The target is a DUF2147 domain-containing protein from Rhodobacterales.

Target sequence: MKPRAHSWAYAAFLICGVLYGGSAEAQAQSLAEALAGDWVGTGTLANGYEAVPQTGRCRVEIAQGEDKAVLDITGTCAIPSGRSRFALRAVLDGDNRVRAAARANGVEGTTQYAGTVTRTGLDIVSRAPIILDDAQFQSRFVIKLPAKNAFRMLHWLQPADAASARQTLAMDFQRKQGMP

Starting minibinder sequence: MKNRKFSKKPNKTLEENEESLEKLIKKFEEIASSGEIDEEEIFILDFELNYFKFEFKAYVRYMLGLDDDVE

Here is the predicted structure of the unmutated complex.
């Protein structure tokens, strides 16, 4: 039990354990840290499944909670036909999983999401149909973080009886700089 | 005026904000009565309080004629 051969086995075991545990937790916290801050976005927004997408602007504030695995997003978007406000709170789990709660104007009640997270984004889908304009949809929400100072936000709606989704939001965000 | 109605009007009226607050108070009362709540319910309640604050702030700013945060 005391030869050097046993020390090799112990070392390999410890390295594997550290890699598994640290890697998963670091990815989840890395996304939250990278997204925290104030952002201004431009792109397209449709204010309903049947609406034609319009060019718009969004302002988004993203805060990391006291628990660093919690992420709060609040946003206001403007298009010629009006304004849209939304809020989302996500819990970023160490198993590349995420759960979230959200509200947006026009949607009845609180939407709960589940999906996946990596250090470069998240991809979540509504756990039950949402109700918007008296119709039911599946909602999919995606964040892509290709760089530290830029991210993309995407959203789709899909009716329960339709084969394909429609993209209702595609916004490219940059950090707010030089703003008083 | 007309510009405020089309471009800067908040999502919720005062009455709708009041209804939202009443629902939150009722949820709090249910939790206090039961004495049992799971972490998912706490997560949802905390989120709902944050959302109410966000929407009510937008309403108050609109009614006071203050600048919108998307200009």
């Amino acid at each position: 039990m005391k030869p050097r051969a046993h020390s090799w086995a112990y070392a390999a075991f410890l390295i594997c354990g550290v890699l598994y545990g640290g890697s998963a937790e670091a990815q989840a916290q890395s996304l939250a840290e990278a997204l925290a801050g104030d952002w201004v976005g431009t792109g397209t927004l449709a204010n309903g499944y049947e609406a034609v997408p319009q060019t718009g602007r969004c302002r988004v504030e993203i805060a990391q909670g006291e628990d660093k695995a919690v992420l709060d997003i609040t946003g206001t978007c403007a298009i010629p036909s009006g304004r849209s406000r939304f809020a989302l709170r996500a819990v970023l789990d160490g198993d590349n999983r995420v759960r979230a709660a959200a509200r947006a104007n026009g949607v009845e009640g609180t939407t709960q999401y589940a999906g996946t997270v990596t250090r470069t984004g998240l991809d979540i889908v509504s756990r039950a149909p949402i109700i918007l304009d008296d119709a039911q949809f599946q909602s999919r929400f995606v964040i892509k973080l290709p760089a530290k100072n830029a991210f993309r936000m995407l959203h789709w709606l899909q009716p329960a009886d339709a084969a394909s989704a429609r993209q209702t939001l595609a916004m490219d965000f940059q950090r707010k700089q030089g703003m008083p | 005026m007309k510009n405020r109605k089309f471009s800067k009007k908040p999502n919720k009226t005062l009455e709708e904000n009041e209804e939202s607050l009443e629902k939150l108070i009722k949820k709090f009362e249910e939790i206090a009565s039961s004495g049992e709540i799971d972490e998912e319910e706490i997560f949802i309640l905390d989120f709902e309080l944050n959302y109410f604050k966000f929407e009510f702030k937008a309403y108050v700013r609109y009614m006071l004629g203050l600048d919108d945060d998307v200009e």

All structures and changes in binding described here come from computation, not from measurement.

## Design 1: A58Q+D68S

Is predicted binding better after A58Q+D68S, or not? It is worse than for the starting binder, which remains the template, the best design so far. In the template, Ala58 on helix 2 rests against target Arg85, while loop residue Asp68 forms salt bridges with target Arg83 and Arg85. The variant cannot be placed reliably on the target. Added bulk at 58 or lost charge at 68 could each be responsible.

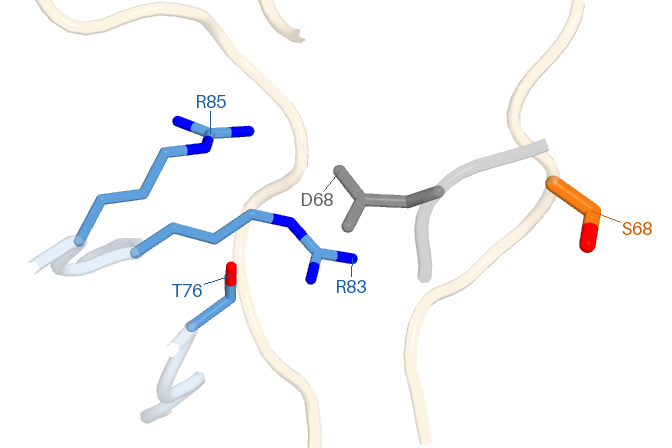
D68S laid onto the template's pose near target Thr76, Arg83 and Arg85, with the old side chain gray, the new one orange and target residues blue. These views use one predicted model apiece and draw its polar contacts as dashes; the discussion ignores those that don't recur across predictions.

## Design 2: N11Y

How does N11Y change binding? It leaves predicted binding about as it is. The binder's loop residue Asn11 only grazes target Arg83, Arg85 and Asn105. Tyrosine settles against Arg85, but binder Asp68 loses its salt bridge to target Arg83, so gain and loss may cancel. The template stays.

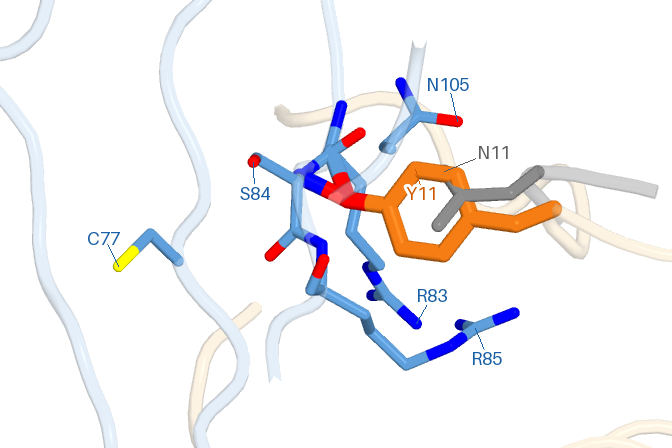
N11Y beside target Arg83, Arg85 and Asn105.

## Design 3: F43L+V70R

Which tag fits F43L+V70R: better, worse or tie? Worse, by prediction, so neither replacement is kept. Binder Phe43 lies against target Arg89, Val91, Ala100 and Ala101, whereas leucine reaches only Arg99 and Ala100. Binder Val70 touches target Arg57, Thr76 and Ala78, whereas arginine finds no lasting partner. The binder also shifts, losing the salt bridges from its Asp46 to target Arg89 and its Asp68 to target Arg83. Both the missing ring and a positive charge near target arginines are plausible causes.

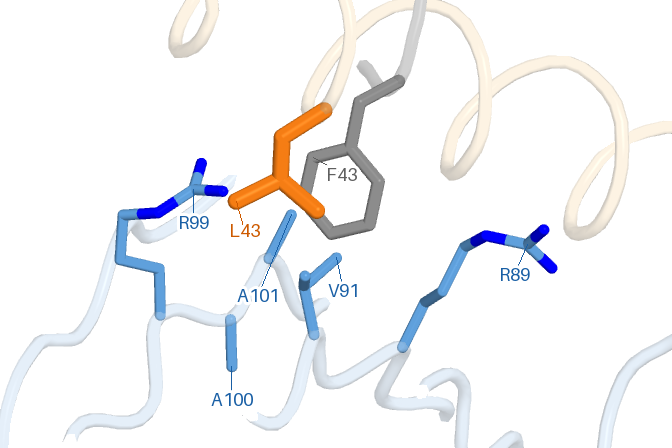
F43L among target Arg89, Val91, Arg99, Ala100 and Ala101.

## Design 4: F47Y

True or false: relative to the template, F47Y would favor binding? False; it is predicted to disfavor binding strongly, and is dropped. Phe47, on the binder's helix 2, nestles among target Ala87, Leu88, Arg89, Ala101, Ala102, Arg103 and Thr110. Tyrosine adds just a hydroxyl, yet no dependable bound arrangement emerges. This suggests a snug, largely nonpolar site with no room or hydrogen-bond partner for that group.

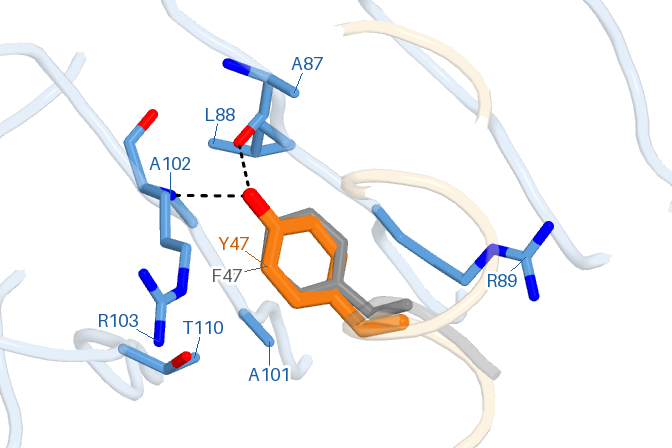
F47Y with target Ala87, Leu88, Arg89, Ala101, Ala102, Arg103 and Thr110.

## Design 5: D46E+E55Y

Is D46E+E55Y bad news for binding? No, the prediction is about neutral. At binder position 46, glutamate preserves the salt bridge that aspartate makes with target Arg89. Binder Glu55 hardly meets target Arg85, while tyrosine leans on it and hydrogen-bonds to its backbone and to target Asn105. Elsewhere, the binder's Phe6 and Asn11 gain contacts and its Tyr51 leaves target Ala87. The added contacts bring no clear advantage, and the template stays.

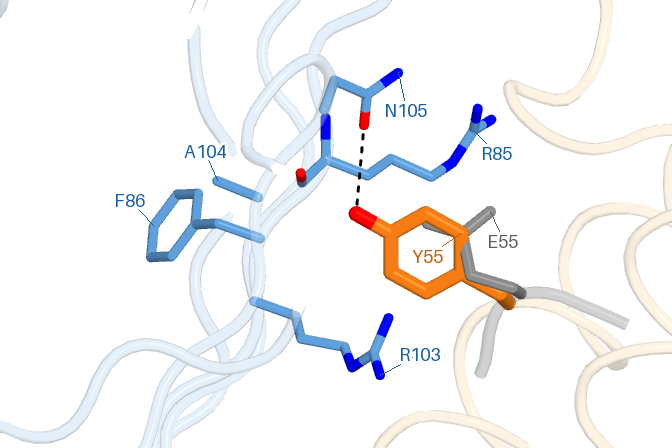
E55Y near target Arg85, Arg103 and Asn105.

## Design 6: A58K

Is binding expected to be better after A58K, or not? It is expected to be worse, so alanine stays. The small methyl group of binder Ala58 sits against target Arg85; with lysine, the binder's placement becomes uncertain. A long, positive side chain may crowd or repel that arginine. Crowding would also fit design 1, although glutamine there comes with a second replacement.

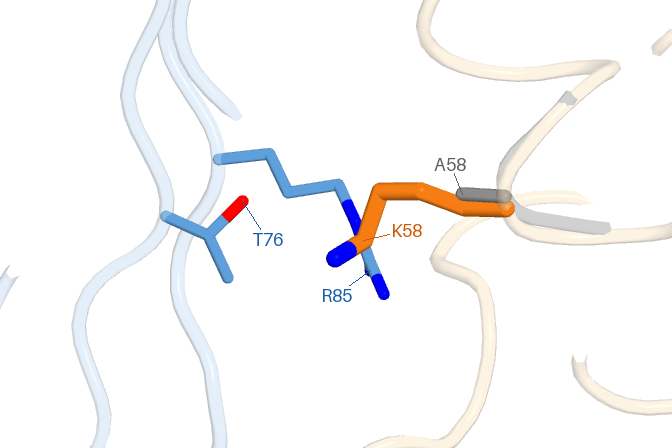
A58K laid onto the template's pose beside target Thr76 and Arg85.

## Design 7: N11Y+V70I

Briefly, what does N11Y+V70I do to binding? Modelled binding is much the same, and the template is retained. This time binder Tyr11 only brushes target Arg85. Binder Ile70 keeps valine's contact with target Thr76 and adds Cys77, but gives up Arg57, Ala78 and a backbone hydrogen bond to Arg83. As with N11Y alone, binder Asp68 loses its bridge to target Arg83. Position 70 seems to tolerate a slightly larger branched, nonpolar side chain.

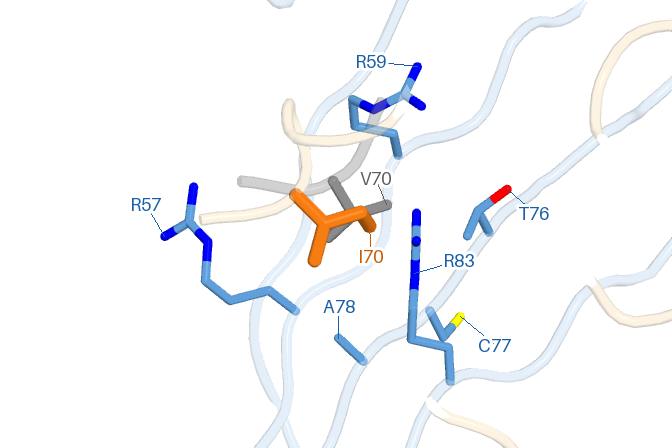
V70I near target Arg57, Thr76, Cys77 and Ala78.

## Design 8: F54I

Does F54I rate as better, worse or a tie? Worse, in the prediction, and it is set aside. Phe54 on the binder's helix 2 lies against target Thr74 and Arg85, and the isoleucine variant has no trustworthy position on the target. A flat aromatic ring pairs well with arginine, and the shorter, branched isoleucine probably cannot cover the same surface.

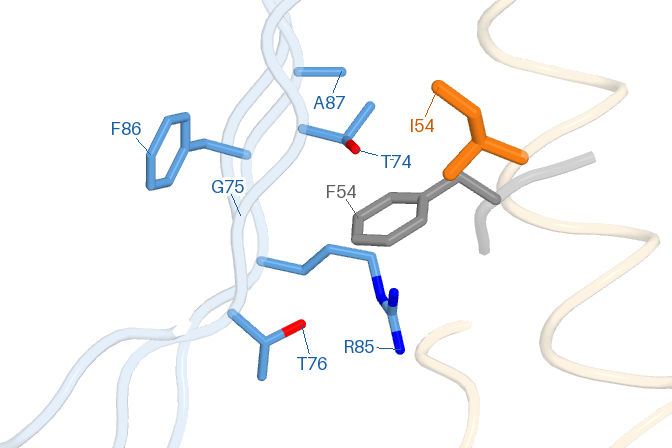
F54I near target Thr74, Gly75 and Arg85.

## Design 9: K5A

True or false: K5A would favor binding compared with the template? True, as computed. Lys5, in the binder's N-terminal loop, has no stable target contact, whereas Ala5 makes a backbone hydrogen bond to target Ser84. Neighboring binder Phe6 gains contacts with target Leu45, Asn47 and Cys77, though binder Tyr51 leaves target Ala87. Removing a long, positive side chain may let the loop settle closer to the target. This design becomes the template.

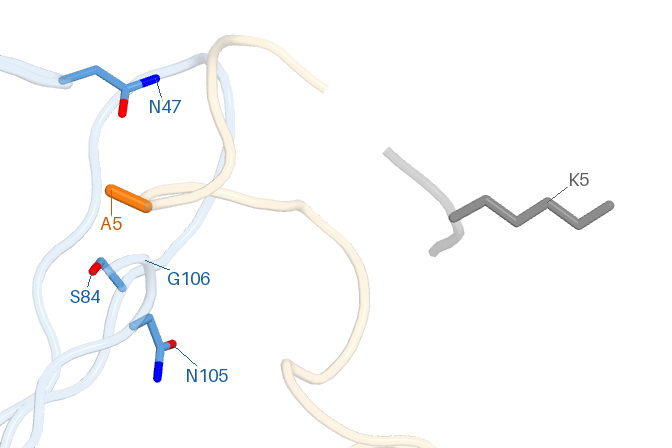
K5A near target Asn47, Ser84, Asn105 and Gly106, with the old binder laid onto the new pose.

## Design 10: S7N

Does S7N spell trouble for binding? Yes, predicted binding suffers badly, so serine stays. Binder Ser7 pairs backbone to backbone with target Arg83. Asparagine retains a backbone hydrogen bond to that residue, but binder Ala5 loses target Ser84, and binder Phe6 loses target Leu45 and Asn47. New hydrogen bonds from binder Lys9 and Asn11 do not compensate. The larger side chain appears to rearrange the loop, undoing much of what K5A brings.

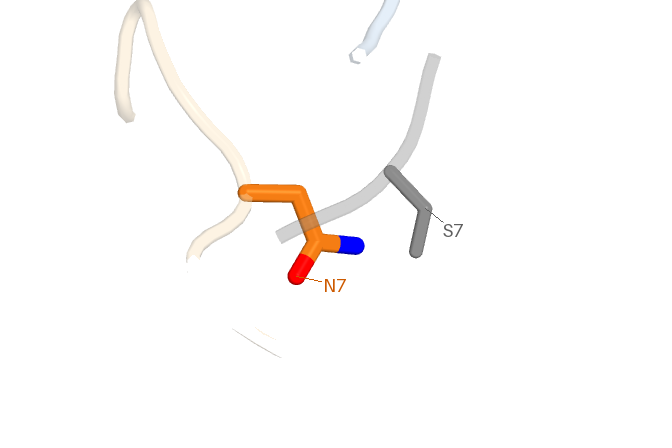
S7N with the old binder laid onto the new pose and no target residue close enough to draw.

## Design 11: K23E

Is binding better after K23E, or not? Not better; the prediction is essentially unchanged. Position 23 is on the binder's helix 1, where neither lysine nor glutamate keeps in touch with the target. That probably explains why even a charge reversal matters so little. The template stays.

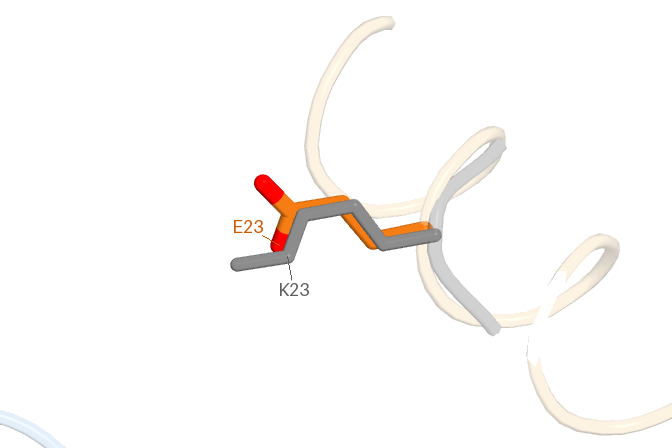
K23E, with no target residue near enough to show.

## Design 12: R4K+K9N

In short, how does R4K+K9N affect binding? It boosts predicted binding, and both replacements join K5A in the template. Binder Lys4, like the arginine before it, only skims the target around Asn105 and Gly106, and position 9 has no lasting contact either way. Nearby, binder Ala5 and Phe6 gain backbone hydrogen bonds to target Asn47, and binder Pro10 meets target Arg83. Some contacts go, including a salt bridge from binder Glu40 to target Arg99. The benefit may come through loop shape, and neither replacement can be credited alone.

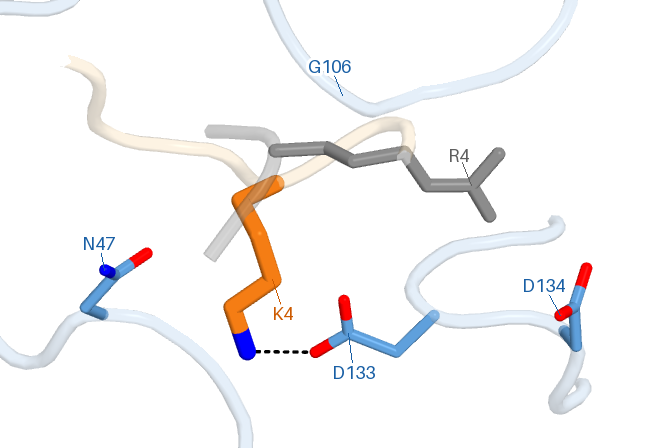
R4K near target Asn47, Gly106, Asp133 and Asp134.

## Design 13: E48R

Better, worse or tie: where does E48R fall? It is a predicted tie, and is not carried forward. Binder Glu48 forms a salt bridge with target Arg103 and a hydrogen bond with target Thr110. Arginine gives up both and puts positive charge beside Arg103. Elsewhere, binder Ile44 and Val70 gain contacts while Ala5 and Pro10 lose some. The contacts do not readily explain why the reversal is tolerated.

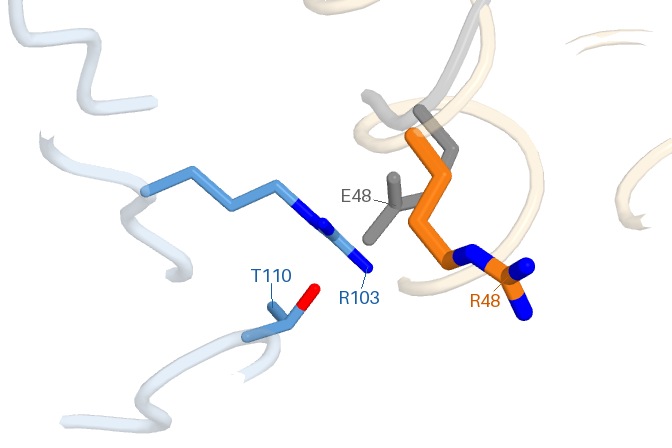
E48R beside target Arg103 and Thr110.

## Design 14: A5G+F47R

True or false: A5G+F47R would improve on the template's binding? False; binding is predicted to be far weaker, and the pair is discarded. In the template, Ala5 makes backbone hydrogen bonds to target Asn47 and Ser84, and Phe47 fills the site around target Ala87 and Ala101. The variant finds no reliable fit. Putting arginine between target Arg89 and Arg103 is a likely cause, given the sensitivity to F47Y, but glycine could also loosen the loop.

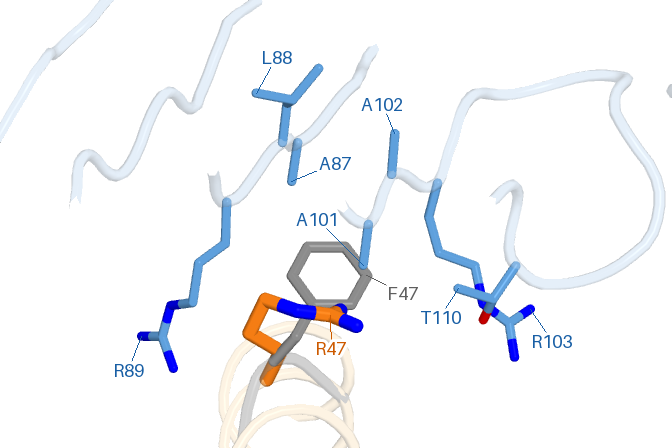
F47R laid onto the template's pose among target Ala87, Arg89, Ala101 and Arg103.

## Design 15: E40Q

Is E40Q bad news for binding? No, the computed effect is roughly neutral. In this template, Glu40 on helix 2 makes only glancing contact with target Gln112 and Arg127. Glutamine hydrogen-bonds to target Arg99 and Gln112, but such bonds may offer little over bonds to water. The template keeps glutamate.

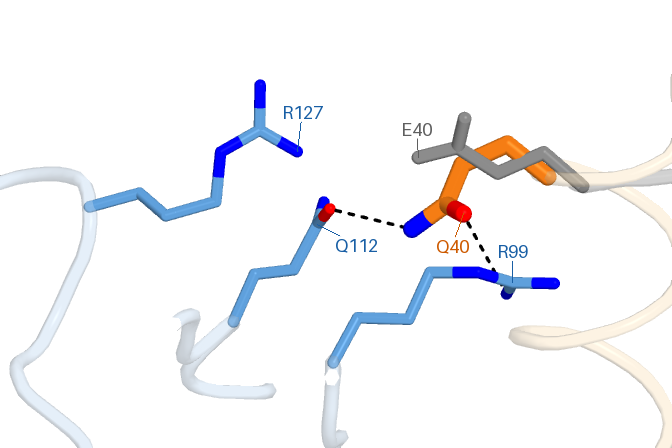
E40Q near target Arg99, Gln112 and Arg127.

## Design 16: F6L+D69E

Does binding improve with F6L+D69E, or not? It does not; the prediction is worse, and the template stands. Binder Phe6 spreads across target Leu45, Asn47, Cys77, Ile79, Gly82, Arg83 and Ser84. Leucine covers only Asn47, Ile79, Ser81 and Gly82, and binder Ala5 loses its backbone hydrogen bonds, though other loop contacts form. Binder Asp69 touches target Arg59 and makes a backbone hydrogen bond to it, whereas glutamate scarcely engages it. Either replacement could account for the decline.

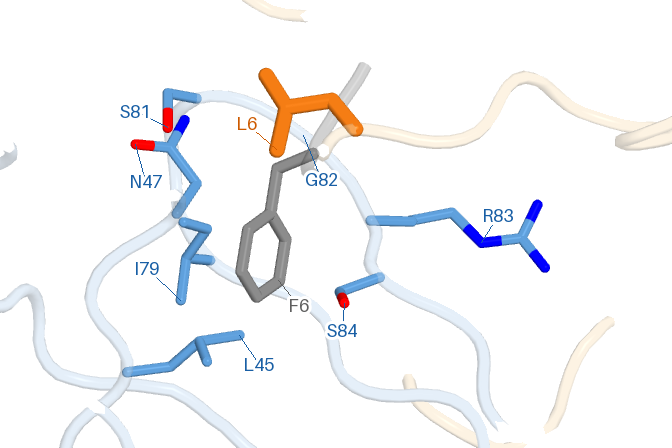
F6L among target Leu45, Asn47, Ile79, Gly82 and Ser84.

## Design 17: E55R

Put briefly, how does E55R change binding? It strengthens modelled binding, and enters the template. Binder Glu55 by now forms a salt bridge with target Arg85. Arginine instead lies against Arg85, despite their like charges, and hydrogen-bonds to target Asn105. Binder Pro10, Glu48 and Phe54 gain contacts, while some of the loop's backbone hydrogen bonds disappear. Arginines can stack their flat ends together, which may help. Yet tyrosine reaches the same partners without benefit in design 5, alongside D46E on an earlier template, so these contacts are at most a partial explanation.

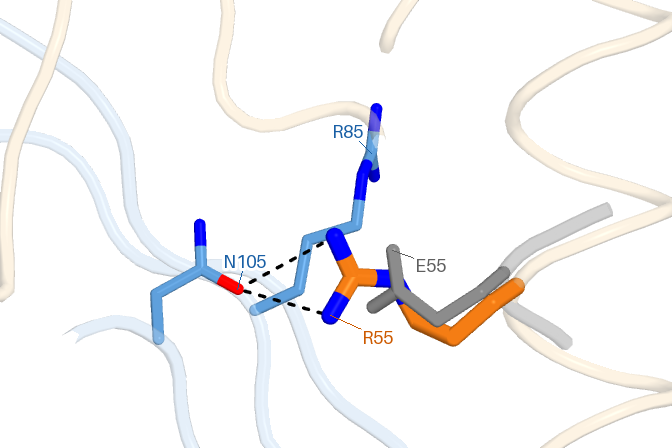
E55R beside target Arg85 and Asn105.

## Design 18: D67E+E71D

Is D67E+E71D best tagged better, worse or tie? Tie, by prediction, so the template is unchanged. Binder position 67 has no persistent target contact with either acid. At the binder's C-terminus, Glu71 just grazes target Arg57, while aspartate forms a salt bridge with target Arg83. A bridge from a presumably mobile chain end may add little.

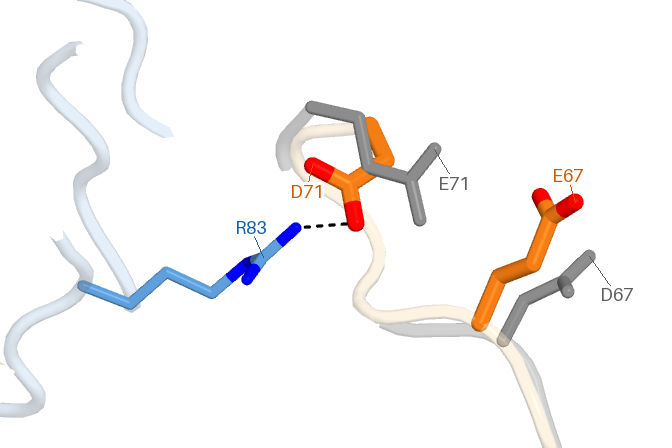
D67E+E71D with target Arg83.

## What the target wants

The best design overall is design 17, which carries R4K+K5A+K9N+E55R. It is predicted to bind far better than the starting binder, and its interface is modelled with confidence.

Final sequence: MKNKAFSKNPNKTLEENEESLEKLIKKFEEIASSGEIDEEEIFILDFELNYFKFRFKAYVRYMLGLDDDVE

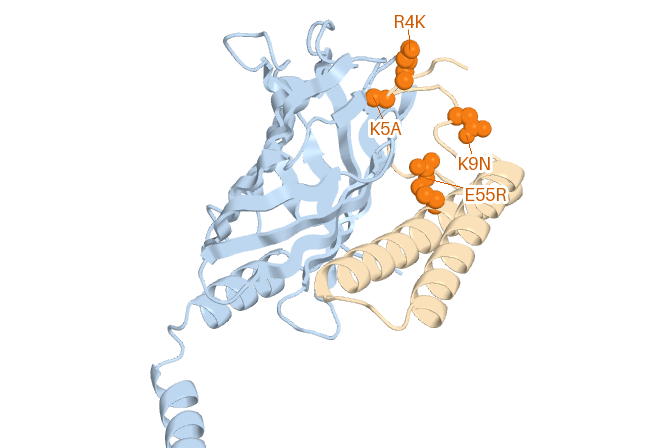
The whole final complex, with the target pale blue, the binder pale orange and side chains that differ from the start as orange spheres.

The predictions favor a binder whose helix 2 lays aromatic rings against the target's strands. Phe47 is the clearest case, in the site around target Ala87 and Ala101, followed by Phe54 against target Thr74 and Arg85. Binder Phe43 and Tyr51 extend this face, though neither is tested alone. Beside target Arg85, the binder does best with a small alanine at 58 and arginine at 55. Either acid at binder position 46 can pair with target Arg89, while the negative charges at 40 and 48 appear dispensable.

In the binder's N-terminal loop, the predictions favor small residues, Ala5 and Ser7, flanking Phe6, together with the Lys4 and Asn9 pair. In its C-terminal tail, they favor keeping Asp68 near target Arg83 and Arg85, Asp69 near target Arg59 and Lys176, and valine or isoleucine at 70 against target Thr76, although the evidence there comes from paired replacements.

They argue against a hydroxyl or positive charge at binder position 47, trading interface phenylalanines for aliphatic side chains, long residues at 58 and asparagine at 7. Charge matching alone is a poor guide on this arginine-rich surface, where close aromatic fit and a well-seated loop appear to matter more.